Reshaping a minibinder against ribosomal protein uL29

The target was uL29, a protein of the large ribosomal subunit from Metallosphaera tengchongensis. The site lay along its helices, where exposed hydrophobic side chains were bordered by many arginines and lysines.

Target sequence: MKSRDHHRGRRAVSKLSKELRNKSDEELKKRLEELEADLIKNRAEARMGTLKNTSLIRNKRKEVAKILTIMGERKRSKRQST

Starting minibinder, 63 residues: PTPEEVRRLAYLQAEAISQGRGREFFSRMMREHDLSDEQFAEFTRLTDIFLDELAEEEAAAAQ

All structures here were computed, and every outcome reflects a prediction about the interface rather than a measured affinity.

In the starting model, binder Ile17 in helix 1 lay against target Arg61, Val64, Ala65 and Leu68. Binder Phe26 in helix 2 and Phe40 in helix 3 continued the packing toward target Gly72 and Arg76, while acidic binder residues paired with the surrounding positive charges. Each mutant was made from, and compared with, the best design so far, called the template. All replacements were in the binder.

Mutant 1. The Gly20 to Ser change was predicted to help binding. This loop glycine had no steady contact, whereas serine rested against target Ile40. A small side chain probably extended the interface without crowding it. This mutant became the template.

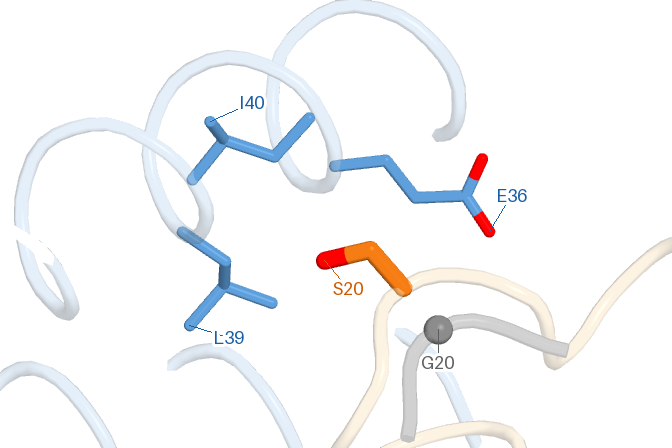
Gly20 to Ser near target Glu36, Leu39 and Ile40, with the old residue gray, the new one orange and target residues blue. Dashes in these pictures mark polar contacts in a single prediction; the text goes by what most predictions agree on, which may be fewer bonds.

Mutant 2. Phe26 to Tyr, Leu35 to Met and Glu58 to Asp gave what was predicted to be a worse binder. Tyr26 kept the packing on target Leu68 and Gly72 and added a hydrogen bond to that leucine's backbone. Loop residue Met35 retained a backbone hydrogen bond to target Arg76, and Asp58 in helix 3 still paired with target Arg61. These contacts did not explain the decline.

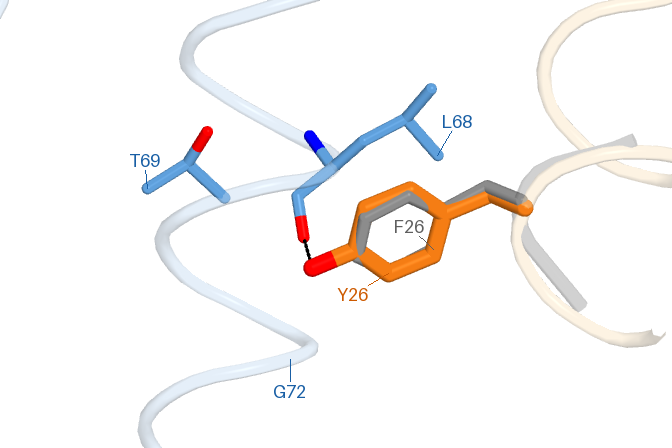
Phe26 to Tyr beside target Leu68, Thr69 and Gly72.

Mutant 3. Ser18 to Thr left modelled binding about unchanged. This helix 1 position still leaned on target Arg61, but its backbone hydrogen bond moved from that residue to target Arg43, and binder Ile17 lost contact with target Leu68. The rearrangement apparently brought no net gain, and the template kept serine.

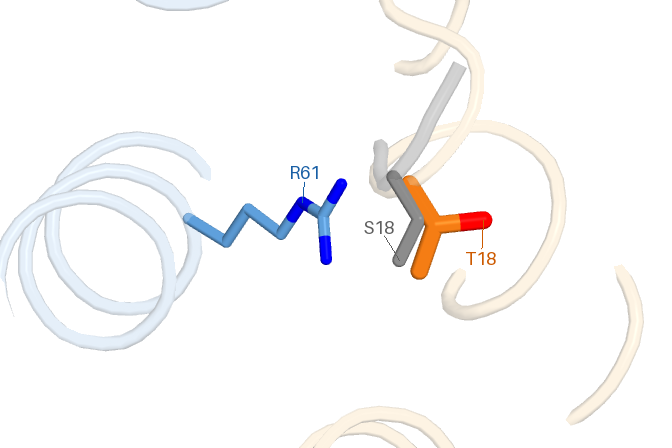
Ser18 to Thr beside target Arg61.

Mutant 4. With Leu35 to Tyr, predicted binding dropped. Both residues made the same backbone hydrogen bond to target Arg76, so the contacts offered no explanation. The larger ring may have fitted poorly into the binder's own loop.

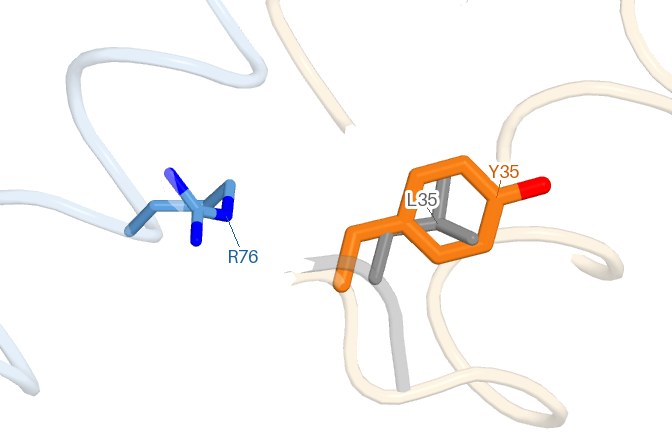
Leu35 to Tyr near target Arg76.

Mutant 5. After Gln13 to Phe, Gln19 to Arg and Leu51 to Ala, computed affinity worsened. In helix 1, Phe13 gained packing on target Leu68 as binder Ile17 lost it, and position 19 still only grazed target Arg43. In helix 3, Ala51 gave up leucine's packing against target Arg61 and Lys62. That loss was a plausible cause, though it was not isolated.

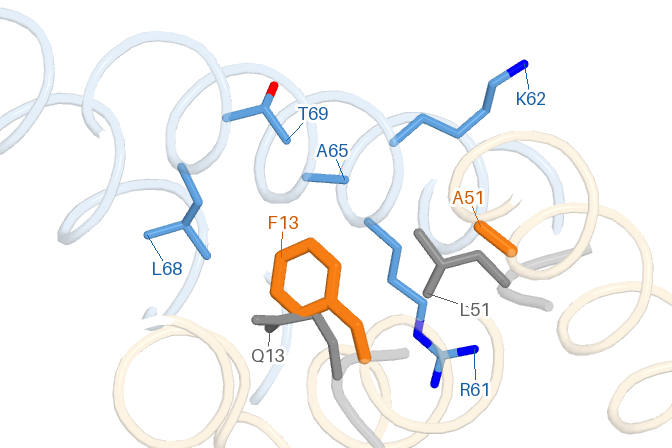
Leu51 to Ala and Gln13 to Phe with target Arg61, Lys62, Ala65, Leu68 and Thr69.

Mutant 6. The Leu51 to Met change was roughly neutral for predicted binding. Methionine still covered target Arg61 and Lys62, whose long stems offer nonpolar surface, and also reached target Ala65. Binder Ile17 and Ser18, however, lost packing on target Leu68 and Arg61 respectively, perhaps cancelling the gain. Leucine stayed.

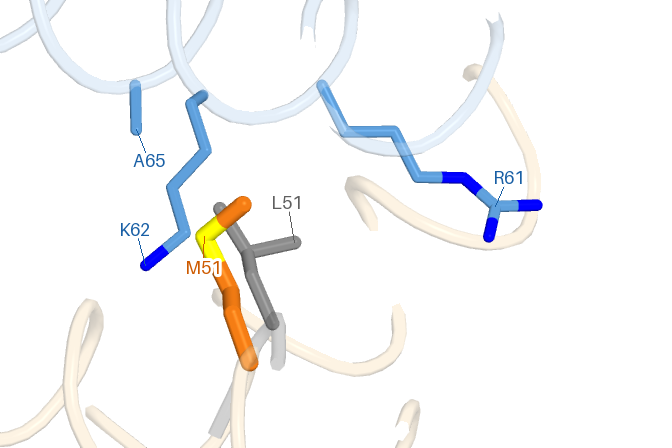
Leu51 to Met beside target Arg61, Lys62 and Ala65.

Mutant 7. Arg23 to His, Asp48 to Phe and Leu51 to Phe produced a far worse binder by prediction. His23 in helix 2 made a backbone hydrogen bond to target Glu36 but lost arginine's contacts with target Glu33 and Leu68. In helix 3, Phe48 traded a salt bridge with target Lys62 for packing on target Ala65 and Lys66, while Phe51 kept leucine's partners. Packing also changed at binder Ser18, Met30 and Phe40, suggesting that the combination shifted the whole fit.

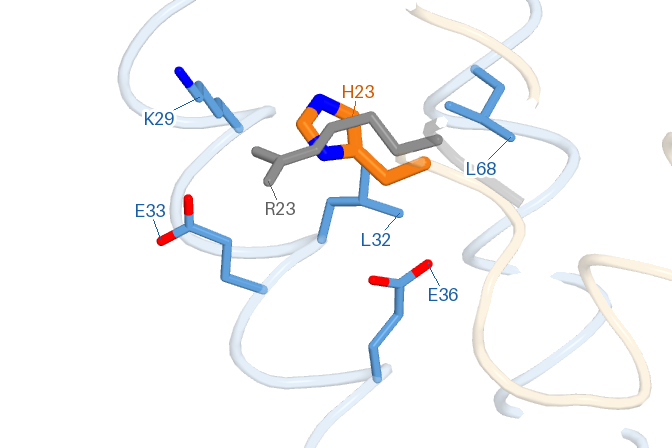
Arg23 to His among target Lys29, Leu32, Glu33, Glu36 and Leu68.

Mutant 8. Gly22 to Ala, Ser36 to Gly and Glu58 to Gly weakened modelled binding. Ala22 in helix 2 made only glancing contacts, loop residue Gly36 lost the backbone hydrogen bond to target Arg76, and Gly58 lost the salt bridge to target Arg61. Binder Ile17 and Arg23 also came away from target Leu68. Any of these losses could have contributed.

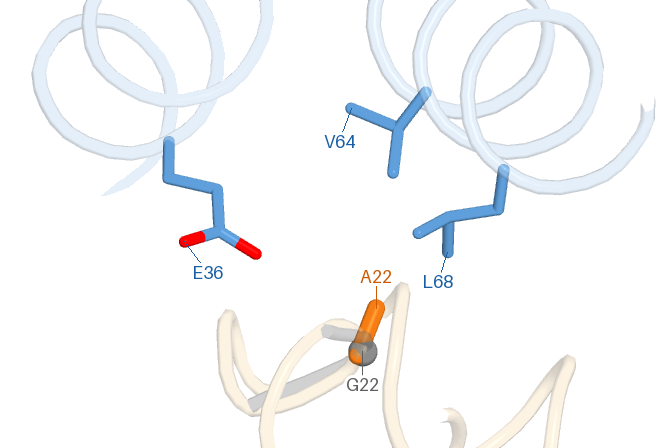
Gly22 to Ala near target Glu36, Val64 and Leu68.

Mutant 9. Given Gly22 to Met, Thr44 to Asp and Asp52 to Glu, predicted binding dropped steeply. Met22 pressed against target Glu36, Val64 and Leu68, while binder Arg23 left that leucine. In helix 3, Asp44 gained a salt bridge to target Lys66 and a hydrogen bond to target Thr69, and Glu52 held target Lys62 but released target Arg58. Added contacts were no guarantee of a better fit, and the bulk at position 22 may have crowded the interface.

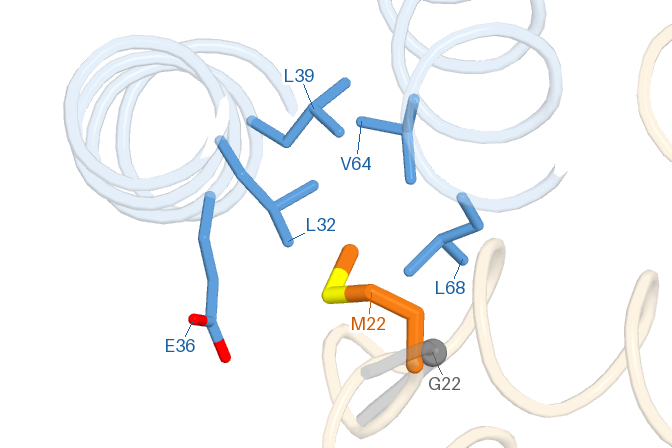
Gly22 to Met among target Leu32, Glu36, Leu39, Val64 and Leu68.

Mutant 10. After Asp48 to Leu, computed affinity was roughly maintained. Leucine lost the salt bridge to target Lys62 but still lay against it, suggesting that charge was dispensable here if packing remained. The template kept aspartate.

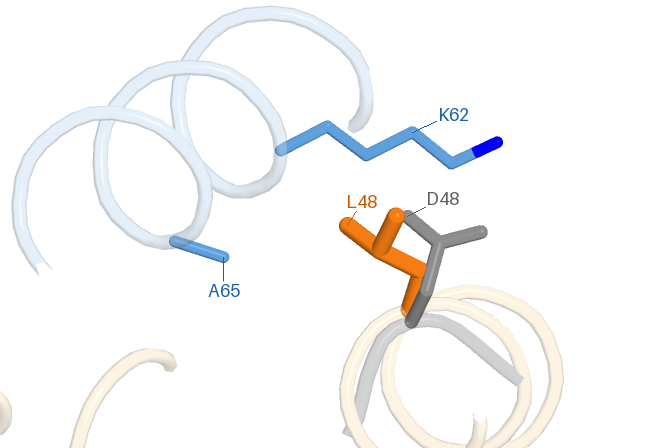
Asp48 to Leu beside target Lys62 and Ala65.

Mutant 11. The Leu51 to Tyr change was predicted to hurt binding severely. Tyrosine touched target Arg61 and Lys62 as leucine had, although binder Ser18 lost its packing on that arginine. The contacts hardly accounted for so large a fall. Since flexible methionine had been tolerated, a broad, rigid ring was probably a poor shape for this position.

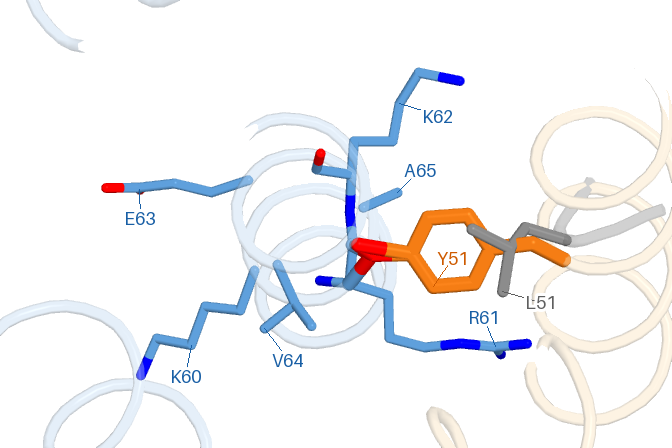
Leu51 to Tyr beside the target stretch from Lys60 to Ala65.

Mutant 12. Ser18 to Trp, Thr47 to Val and Asp52 to Tyr yielded a design expected to bind worse. Trp18 kept serine's contacts with target Arg61, and position 47 in helix 3 still only brushed target Ala65. Tyr52 lost the salt bridges to target Arg58 and Lys62, and binder Asp48 and Leu51 also lost interactions with that lysine. Poorer pairing with this basic patch may have been responsible.

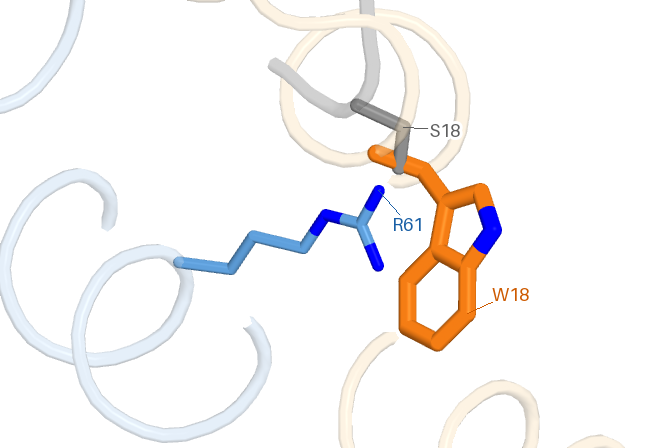
Ser18 to Trp beside target Arg61.

Mutant 13. Ile17 to Met weakened predicted binding. Methionine retained target Arg61, Val64 and Ala65 but missed target Leu68. Binder Ser18 also lost packing on target Arg61, and binder Ser36 its bond to target Arg76. Position 17 had lost the same leucine contact in neutral mutants, so isoleucine's branched shape probably mattered beyond that contact.

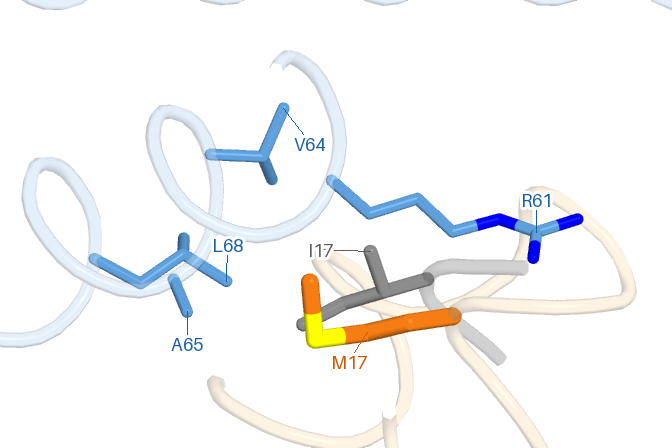
Ile17 to Met among target Arg61, Val64, Ala65 and Leu68.

Mutant 14. With Ser36 to Gly alone, modelled binding stayed about level. The loop's backbone hydrogen bond from this position to target Arg76 disappeared at little apparent cost. The decline in mutant 8 therefore more likely involved position 22 or 58. Serine was retained.

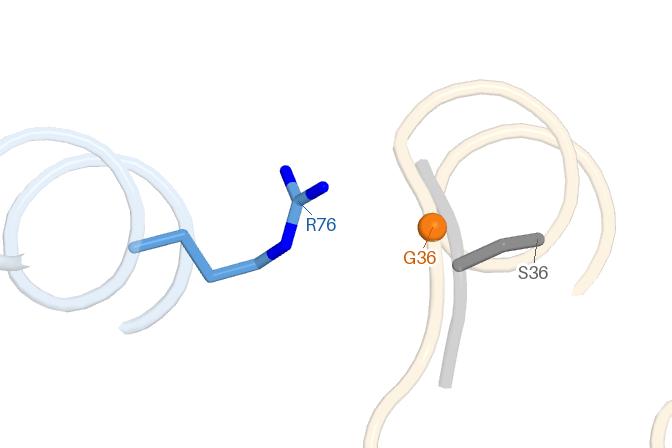
Ser36 to Gly near target Arg76.

Mutant 15. After Ala41 to Pro, predicted affinity was essentially maintained. Neither residue made steady contact with the target. Proline often disrupts helices, but may have been tolerated this near the start of helix 3. It was not carried forward.

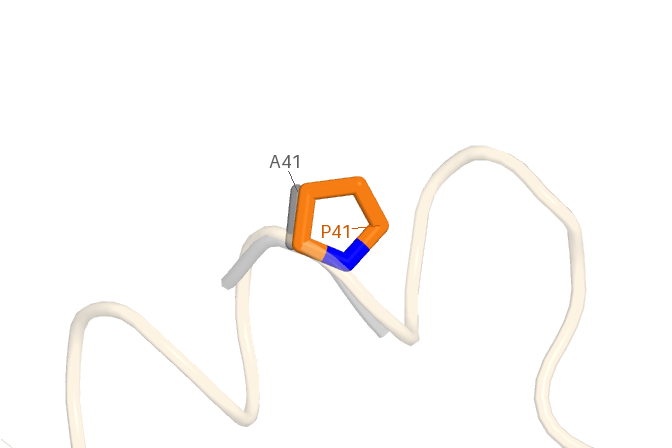
Ala41 to Pro, with no target residue close enough to draw.

Mutant 16. Combining Ile17 to Val, Phe26 to Trp and Leu35 to Ala hurt predicted binding badly. The mutant could not be placed reliably on the target, so its contacts were unknown. The original Ile17 and Phe26 had covered target Val64, Ala65, Leu68 and Gly72. Shrinking one and enlarging the other, while trimming the loop leucine, may have spoiled that fit.

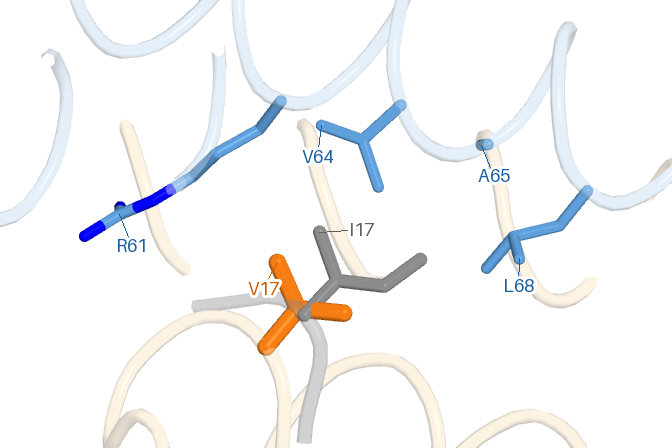
Ile17 to Val, with the mutant laid onto the template's pose, near target Arg61, Val64, Ala65 and Leu68.

Mutant 17. Ser20 to Thr, Leu51 to Phe and Asp52 to Ser gave a much poorer predicted binder. Thr20 left target Ile40 and only skimmed target Leu39 and Arg43. Phe51 kept leucine's partners, but Ser52 had no lasting contact, and binder Asp48 lost its salt bridge to target Lys62. The result fitted earlier signs against a ring at position 51 or losing Asp52, without separating them.

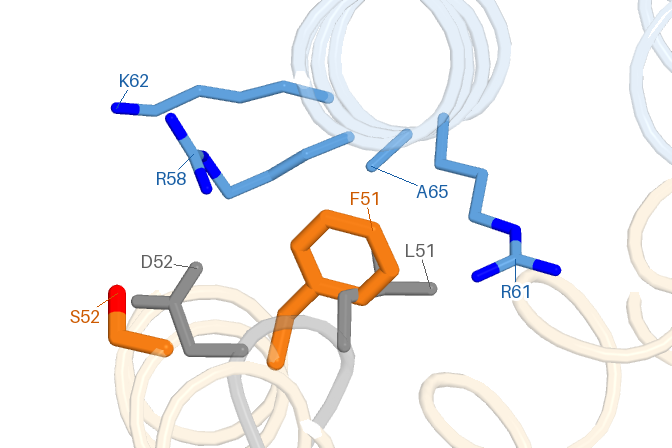
Leu51 to Phe and Asp52 to Ser beside target Arg58, Arg61, Lys62 and Ala65.

Mutant 18. Ser18 to Met, Arg23 to Ser and Asp37 to Lys strengthened modelled binding. Met18 preserved the contacts with target Arg61, while Lys37 in helix 3 gave up a salt bridge to target Arg76. Ser23 lost arginine's contacts with target Glu33 and Leu68, but stayed on target Leu32, removed a positive charge near target Lys29, and hydrogen bonded to target Glu36 through backbone and side chain. Binder Gly22 and Ser20 gained hydrogen bonds to target Glu36 and Arg43 respectively. This polar network may have outweighed the losses, including contacts at binder Ile17, Ser36 and Leu51, though no single replacement could be credited. All three entered the template.

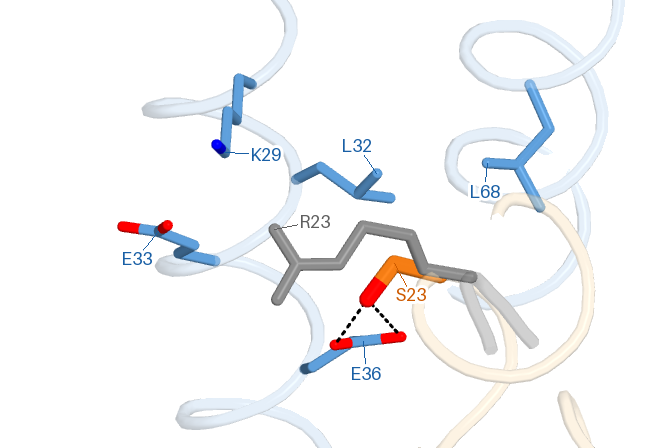
Arg23 to Ser among target Lys29, Leu32, Glu33, Glu36 and Leu68.

Mutant 19. Given Arg21 to Lys, Phe40 to Leu and Asp48 to Arg, predicted binding fell sharply. Position 21 in helix 2 remained at the fringe of target Glu36. Leu40 kept target Gly72 and Glu73 but no longer reached target Thr69 and Arg76. Arg48 lost the salt bridge to target Lys62 and put positive charge near target Lys66, and binder Ser20 and Ser23 lost hydrogen bonds. Reduced packing and repulsion may both have contributed, and the template stood.

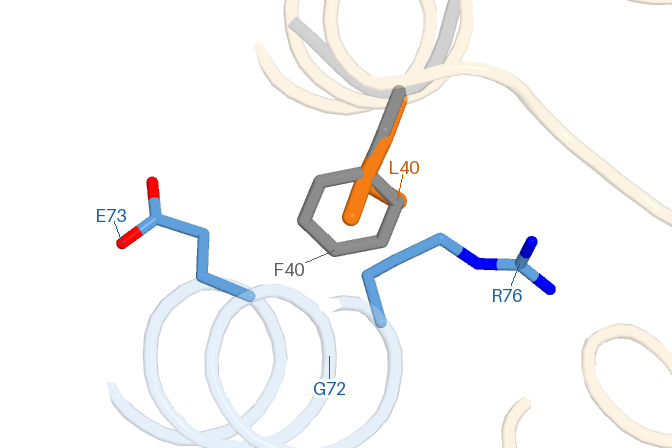
Phe40 to Leu, with the old binder laid onto the new pose, near target Gly72, Glu73 and Arg76.

The best design was mutant 18, carrying Ser18 to Met, Gly20 to Ser, Arg23 to Ser and Asp37 to Lys. It was predicted to bind far better than the starting design, and its interface was modelled with confidence.

Final sequence: PTPEEVRRLAYLQAEAIMQSRGSEFFSRMMREHDLSKEQFAEFTRLTDIFLDELAEEEAAAAQ

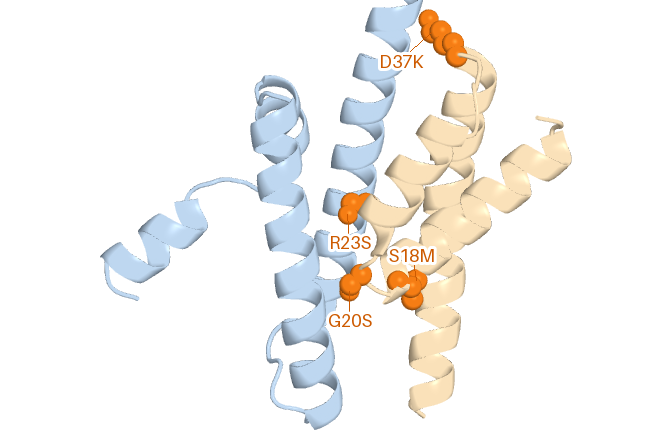
The final complex, with the target pale blue, the binder pale orange and side chains that differ from the start as orange spheres.

For this target, the predictions favored a hydrophobic center with closely fitted shapes: branched Ile17 on target Arg61, Val64 and Ala65, Phe26 on target Leu68 and Gly72, and Phe40 across target Thr69, Gly72, Glu73 and Arg76, supported by binder Met30 and Thr44. Beside that center they favored small residues, with binder Ser20, Gly22 and Ser23 fitting against target Leu32, Glu36, Ile40 and Arg43. Around the rim, acidic binder Asp34 paired with target Arg79, binder Asp48 and Asp52 with target Lys62, and binder Glu58 with target Arg61, although leucine served about as well at position 48. Binder position 51 suited leucine or methionine.

The predictions disfavored methionine at binder position 17 and tyrosine at 35 or, especially, 51. With less certainty, because the evidence came from combined replacements, they also argued against enlarging Gly22, shrinking Phe40, placing phenylalanine at 51 or positive charge at 48, and replacing Asp52 or Glu58.